The target is a cytochrome b5 domain-containing protein from Vaginisenegalia massiliensis.

Target sequence, possibly a single domain: MLIEEVQLTPKELAEKDGREGRPAYVAIDGVVYDVSLVFKLGMHHGVKAGQDVTDKFVKSNHGREILQKMKVVASLKSEK

Starting nanobody, numbered sequentially along the chain: QVQLVESGGGLVQPGGSLRLSCAASGSTSSIQAMGWYRQAPGEQRESVASMRRDGVAFYADSVKGRFTISRDNAKNTVALQMNSLKPEDTAVYYCHAVTLLRGVADFYWGQGTQVTVSS

Folding the sequences together gives this model.
């Protein structure tokens, strides 16, 4: 029996908004990361948790190296 | 392991167009997104465009409206249509893939293809 990768839909991702005791997750390039240790109240430099934030990551001066420090929790699943 | 092979670079005049292509092989079922980065001499590598497995695309502000990323899922290829090219688009363009397998995210790069926009 093979264990399949954990997947979150965009709706399920939105529940992980870092508010009211919920964890903070973001999606970047189809991979969902737990960013709870970095996002304060579900926010980091104006970026909100619970979203695909690839566009903001693309504009940042951060390299892929910072993602190696984040816990991977799922892949992002299309609702379609 | 994933291997990426780019093609389509070259020399073009300002205002011209080029189409880059990238074919992925190997463990391609684990790919979550594919896209393009570029690097000009003396600058850091910057993201140009990215497309999720489900077809959602993202673009850098500097290329939005001029570049279009597309994907052929059956062939595991991604293409970058570059229109209205400017001298500042001159760079080595790299295909990129992100994979996720058993909770491990990995990042893969092609060898790069040169794009030169000059009269």
């Amino acid at each position: 029996m093979l264990i399949e990768e954990v997947q979150l839909t965009p709706k399920e991702l939105a529940e992980k908004d870092g508010r009211e005791g919920r964890p903070a997750y973001v999606a970047i390039d189809g991979v969902v990361y737990d960013v709870s240790l970095v996002f304060k109240l579900g926010m980091h430099h104006g970026v909100k948790a619970g979203q695909d934030v690839t566009d903001k990551f693309v504009k940042s001066n951060h390299g892929r190296e910072i993602l190696q420090k984040m816990k991977v929790v799922a892949s992002l699943k299309s609702e379609k | 392991q994933v291997q990426l092979v780019e093609s389509g670079g070259g020399l073009v005049q300002p205002g011209g167009s080029l189409r880059l292509s990238c074919a992925a092989s190997g463990s391609t079922s684990s790919i979550q997104a594919m896209g393009w980065y570029r690097q000009a001499p003396g600058e850091q590598r910057e993201s140009v465009a990215s497309m999720r497995r489900d077809g959602v695309a993202f673009y850098a502000d500097s290329v939005k409206g001029r570049f279009t990323i597309s994907r052929d899922n059956a062939k595991n290829t991604v293409a970058l249509q570059m229109n209205s090219l400017k001298p500042e688009d001159t760079a080595v363009y790299y295909c990129h893939a992100v994979t996720l397998l058993r909770g491990v995210a990995d990042f893969y790069w092609g060898q790069g293809t040169q794009v030169t926009v000059s009269s």

Every structure and binding outcome here is a computed prediction, not a measurement.

The first mutant changes the binder's A to D at position 33 and L to I at position 100, and is predicted to perform far worse than the running best, the starting design. A33 in CDR1 sits against target D29, while L100 in CDR3 rests on target V31, V72 and S75. The mutant has no reliable modelled pose, so explanations are inferences from the old contacts. An acid beside D29 could be repelled, though either replacement may be responsible.

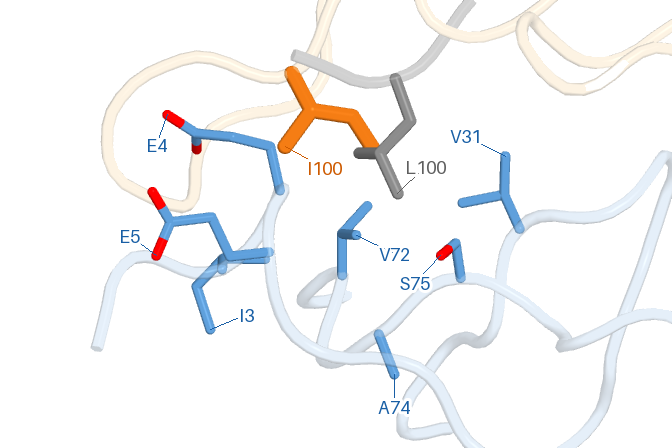
L to I at position 100 near target V31, V72 and S75, with the old side chain gray, the new one orange and target residues blue. Dashes in these pictures mark polar contacts in a single prediction; the text goes by what most predictions agree on, which may be fewer bonds.

With V to L at position 98 and R to F at position 102, predicted binding deteriorates sharply. In CDR3, V98 lies against target D29, and the backbone of R102 hydrogen-bonds to target E5. No dependable pose emerges. Leucine may crowd its site, and phenylalanine removes a positive charge near an acid.

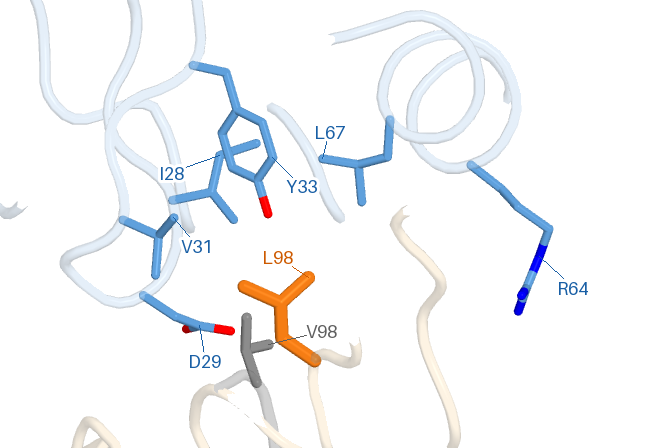
V to L at position 98, with target D29, V31 and R64.

Changing R to K at position 52 and L to V at position 101 is computed to be highly unfavorable. R52 in CDR2 forms a salt bridge with target D52 and leans on target L76, whereas L101 in CDR3 only grazes target E5. The mutant's placement is uncertain. Lysine keeps the charge but may not reproduce arginine's reach and hydrogen-bonding geometry.

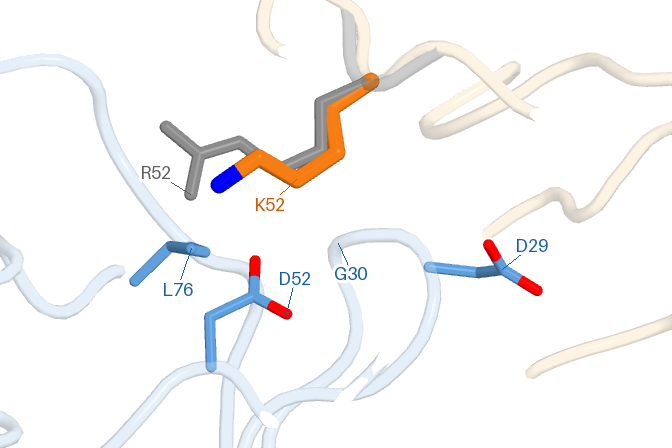
R to K at position 52, overlaid on the earlier pose, with target D52 and L76.

Put simply, D to I at position 54 with L to D at position 101 is expected to make the binder stick much less tightly. D54 in CDR2 touches target S78, and isoleucine cannot offer that serine a side-chain hydrogen bond. The new D101 could also repel target E5. Without a trustworthy pose, both ideas are conjecture.

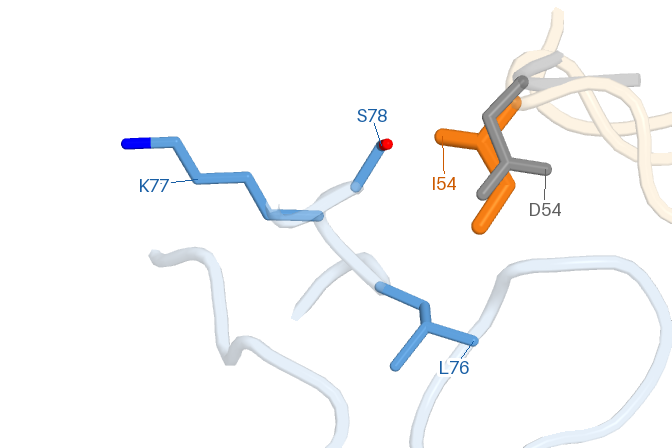
D to I at position 54, overlaid on the earlier pose, with target L76, K77 and S78.

The next mutant carries A to Y at position 33, D to Y at position 54, F to L at position 58 and L to N at position 101. Predicted affinity worsens greatly, and the complex is unresolved. F58 in CDR2 covers target D52 and the helix residues T54 and D55, and leucine lacks its flat face. Tyrosine may also be too bulky where A33 meets target D29.

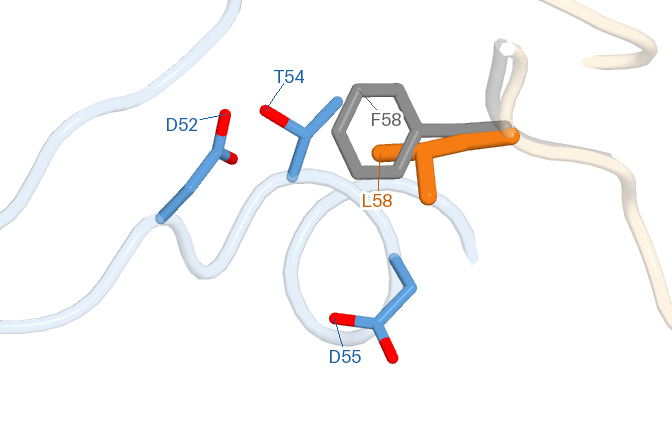
F to L at position 58, overlaid on the earlier pose, with target D52, T54 and D55.

Pairing S to K at position 50 with R to Y at position 52 is a large predicted loss. These CDR2 residues normally engage target acids, S50 by a hydrogen bond to D29 and R52 by its salt bridge to D52. No convincing pose forms. Tyrosine cannot make that bridge, and lysine may be too long for serine's place.

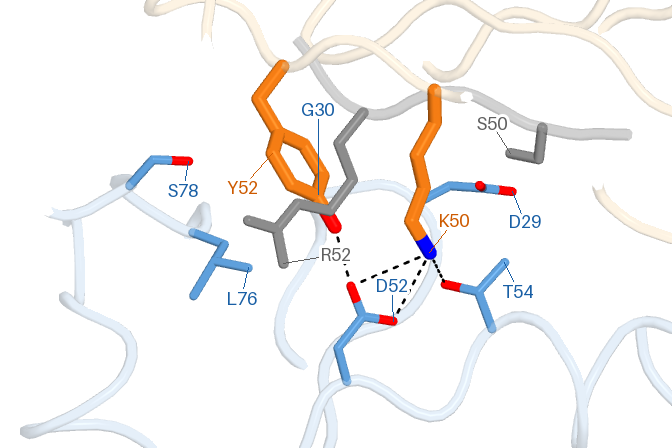
R to Y at position 52 and S to K at position 50, with target D29 and D52.

A mutant with S to N at position 50, F to S at position 58, L to H at position 100 and A to F at position 105 performs far worse than the running best in the predictions. Its binding geometry is undetermined. It gives up the ring over the target helix and puts a polar group by target V31 and V72. It also adds bulk in CDR3, where A105 just brushes target V31, Y33 and V72.

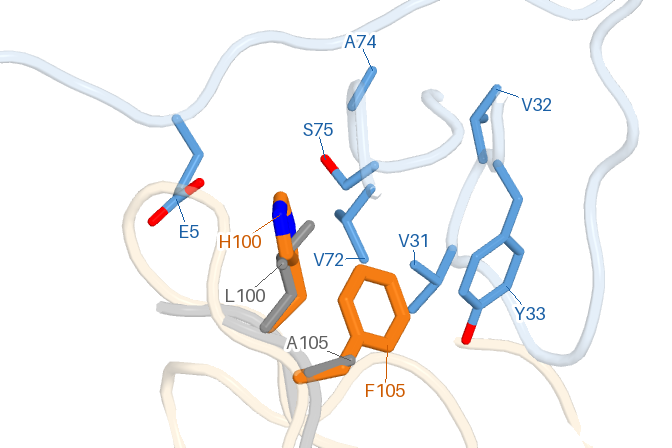
L to H at position 100 and A to F at position 105, overlaid on the earlier pose, with target V31, Y33 and V72.

Modelled binding falls steeply with A to N at position 33, D to S at position 54, F to R at position 58 and H to Q at position 96. Arginine might seem suited to target D52 and D55, but the combination finds no credible pose. Lost ring contacts could matter, both from F58 and from H96, which lies against target R64 at the base of CDR3.

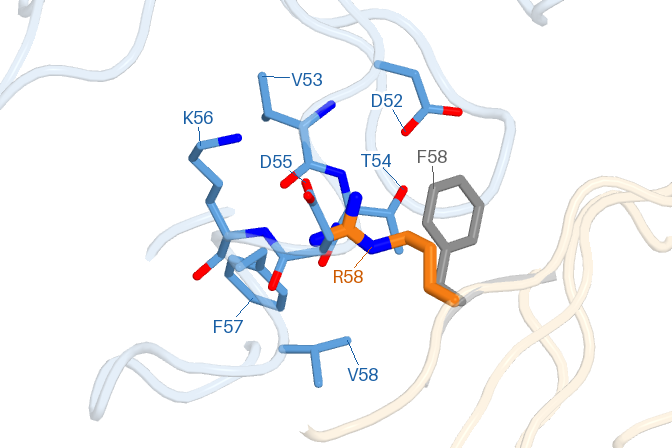
F to R at position 58, overlaid on the earlier pose, with target D52, T54 and D55.

Combining D to A at position 54, F to H at position 58, V to G at position 98 and F to L at position 107 is predicted to be unfavorable. Every side chain shrinks, including V98 by target D29 and F107, which rests on target R64 from CDR3. Reduced contact surface is a plausible cause, but the pose is too uncertain to check.

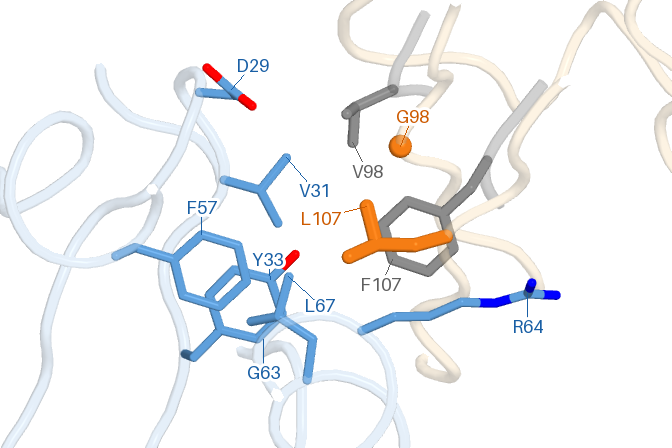
F to L at position 107 and V to G at position 98, with target D29, V31 and R64.

The binder is expected to hold much more weakly with R to Y at position 52, D to T at position 54, H to Y at position 96 and L to H at position 101. It has no well-defined placement. The charge that pairs with target D52 is gone again, although the changes beside target S78, R64 and E5 could contribute too.

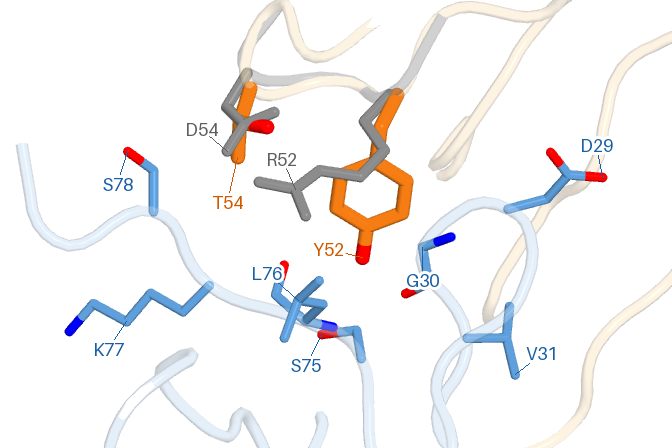
R to Y at position 52 and D to T at position 54, overlaid on the earlier pose, with target D29, L76 and S78.

For L to D at position 100 and G to N at position 103, computed affinity is much lower. G103 in CDR3 hydrogen-bonds through its backbone to target E5, and whether that survives is unclear without a reliable pose. Aspartate looks poorly suited to position 100, since it brings a charge against target V31 and V72, close to the acidic E5.

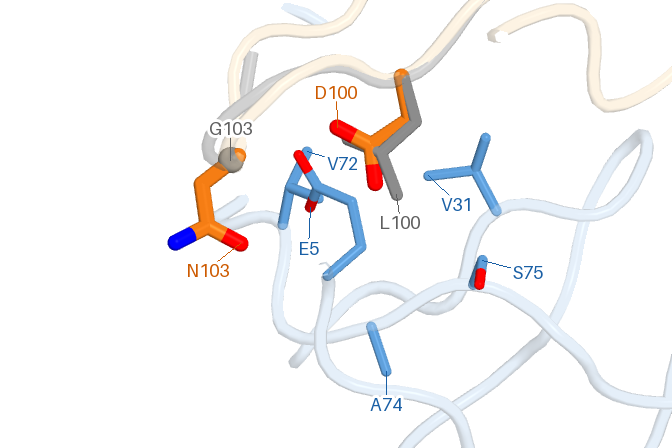
L to D at position 100 and G to N at position 103, overlaid on the earlier pose, with target E5, V31 and V72.

Together, Q to R at position 32, V to S at position 56, F to Y at position 58 and V to E at position 104 amount to a heavy predicted loss. Q32 in CDR1 fits against target G30 and V31, where arginine may be awkward. Binder V56 and V104 have no persistent target contacts, and tyrosine preserves the ring at 58. With the pose unsettled, the contacts do not identify a cause.

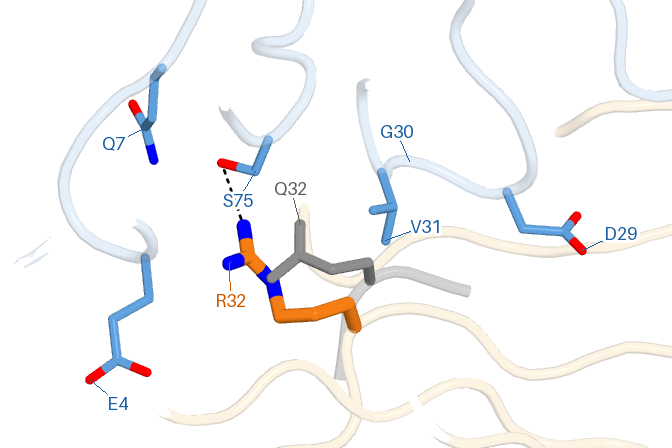
Q to R at position 32, with target D29, G30 and V31.

The mutant with F to D at position 58 and R to F at position 102 is predicted to fare far worse than the running best. It cannot be placed with confidence. Both replacements make the binder more negative near target acids, D52 and D55 at one site and E5 at the other, which suggests an electrostatic penalty.

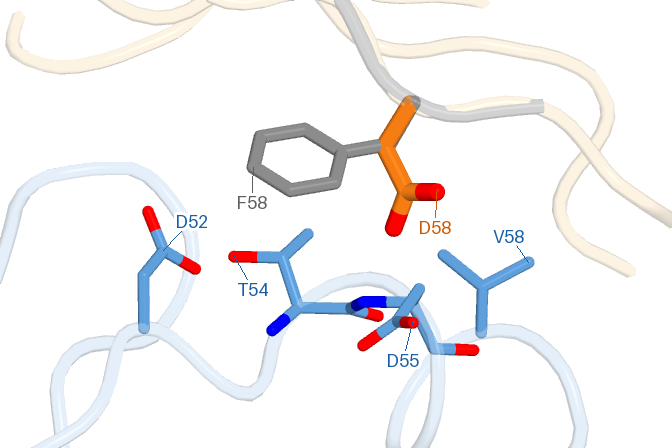
F to D at position 58, overlaid on the earlier pose, with target D52, T54 and D55.

Predicted binding drops a long way with S to R at position 50, R to K at position 52, H to Y at position 96 and L to I at position 101. The modelled arrangement is unreliable. Extra positive charge near target D29 sounds attractive, but arginine may not fit where S50 makes its hydrogen bond, and the contacts with target D52 and R64 are altered as well.

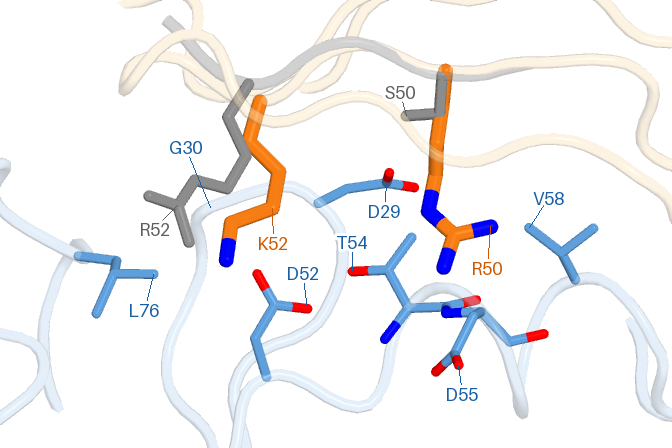
R to K at position 52 and S to R at position 50, overlaid on the earlier pose, with target D29 and D52.

The combination of Q to K at position 32, A to R at position 33, S to L at position 50 and G to A at position 103 is strongly unfavorable in the model. No clear pose results. Larger side chains at 33 and 50 may crowd the target loop around D29, and leucine cannot supply serine's hydrogen bond.

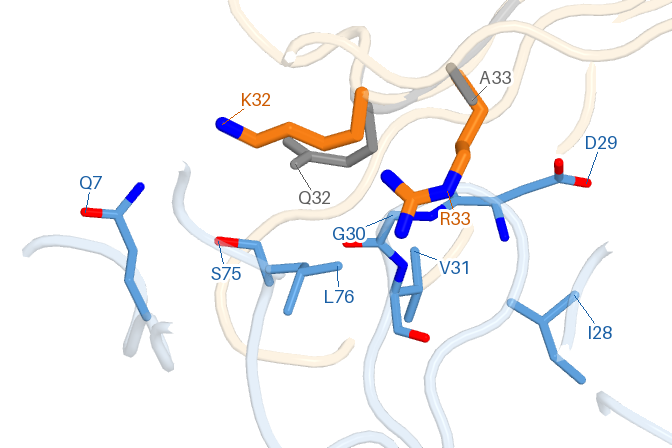
Q to K at position 32 and A to R at position 33, overlaid on the earlier pose, with target D29, G30 and V31.

With G to R at position 103 and F to D at position 107, the binder is expected to stick much more tightly. D107 keeps the contact F107 had with target R64 and adds a salt bridge, while the binder's framework residues Y37 and W109 now press against that same arginine. R103 loses the backbone hydrogen bond to target E5 and only skims target E5, V6, V72 and V73. Binder F58, V98 and L100 also slip off target D52, D29 and V31, respectively.

The new charge pair is the likeliest explanation, though neither replacement is tested alone. This mutant becomes the running best, with both carried forward.

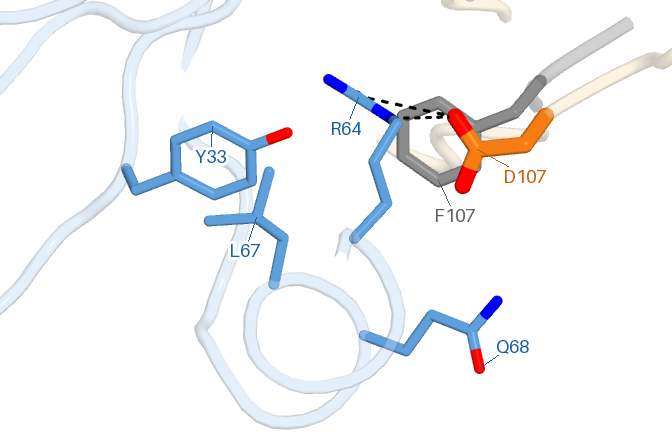
F to D at position 107, with target Y33, R64 and L67.

Onto that design go F to Y at position 58, L to F at position 100, R to G at position 103 and D to T at position 106. Predicted affinity improves. Y58 keeps the ring against target T54 and D55 and adds a hydrogen bond to target D52. F100 retains leucine's contacts with target V72, A74 and S75 and extends to E5. Binder Q32 now reaches target S75, and A105 settles against target V72.

The restored G103 makes only glancing contact, and position 106 in CDR3 has no lasting contact before or after, so the aromatics are the likelier contributors. Y58 also appeared in an earlier mutant that lost ground, so a combined result cannot judge each replacement. All four are kept in the new running best.

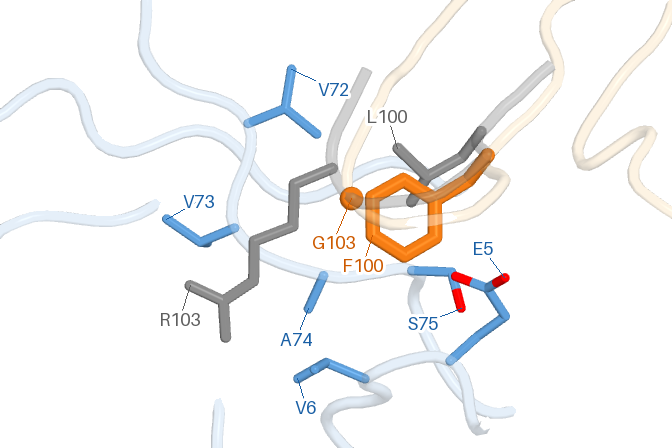
L to F at position 100 and R to G at position 103, with target E5, V72, A74 and S75.

Changing V to T at position 98 and F to L at position 100 is a major predicted loss. V98 now sits on target V31, whereas the similarly sized but polar threonine only brushes target V31 and R64. L100 holds target V72 and S75 but gives up E5 and A74, and the added contacts from binder Q32 and A105 disappear. Binder R52 and Y58 gain contact with target G30 and D52, respectively, apparently without compensating. Looser nonpolar packing probably explains the result, and neither replacement is kept.

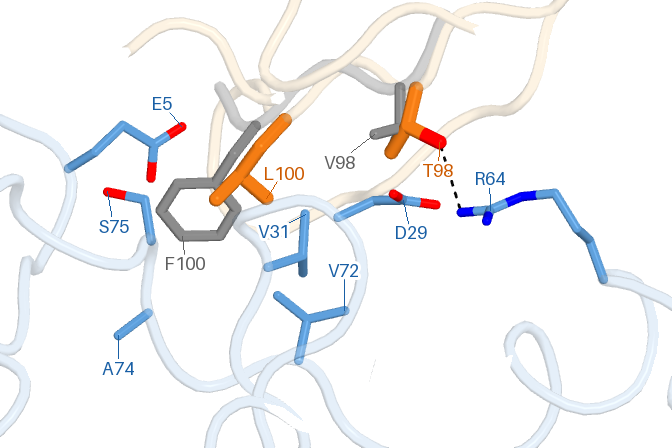
F to L at position 100 and V to T at position 98, with target V31, V72, A74 and S75.

The best design overall is the running best carrying Y58, F100, T106 and D107. It has a confidently modelled interface and is predicted to bind far better than the start.

Final sequence: QVQLVESGGGLVQPGGSLRLSCAASGSTSSIQAMGWYRQAPGEQRESVASMRRDGVAYYADSVKGRFTISRDNAKNTVALQMNSLKPEDTAVYYCHAVTFLRGVATDYWGQGTQVTVSS

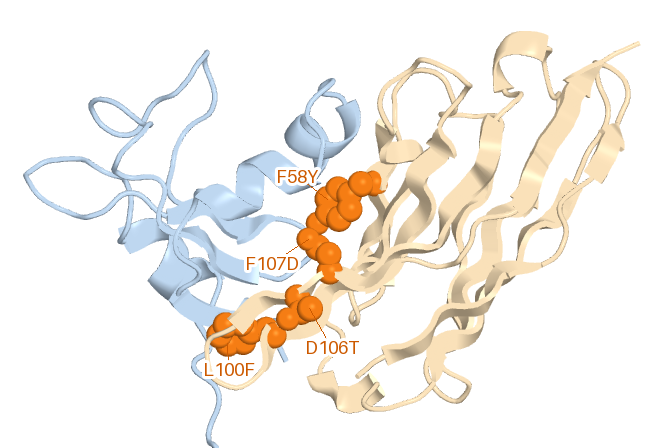
The whole final complex, with the target pale blue, the binder pale orange and side chains that differ from the start as orange spheres.

For this target, the predictions favor an acid at binder position 107 to pair with target R64, surrounded by the rings of binder Y37, H96 and W109. They favor nonpolar CDR3 side chains on the target surface formed by V31, V72, A74 and S75: valine at 98, phenylalanine at 100 and a small alanine at 105. Target D52 is best served by arginine at 52 and tyrosine at 58, whose ring also covers the adjoining helix.

Around target D29, the predictions favor a small residue at 33 and serine at 50, with Q32 alongside. Supporting contacts worth keeping are binder D54 with target S78, the binder R102 backbone with target E5, and the salt bridge from framework D61 to target K59.

The changes to avoid appear to be bulk near target D29, new acids facing the target's acidic residues, loss of the arginine at 52 or the six-membered ring at 58, and polar side chains at 98 or 100. Every mutant combines replacements, so these preferences for individual positions remain inferences.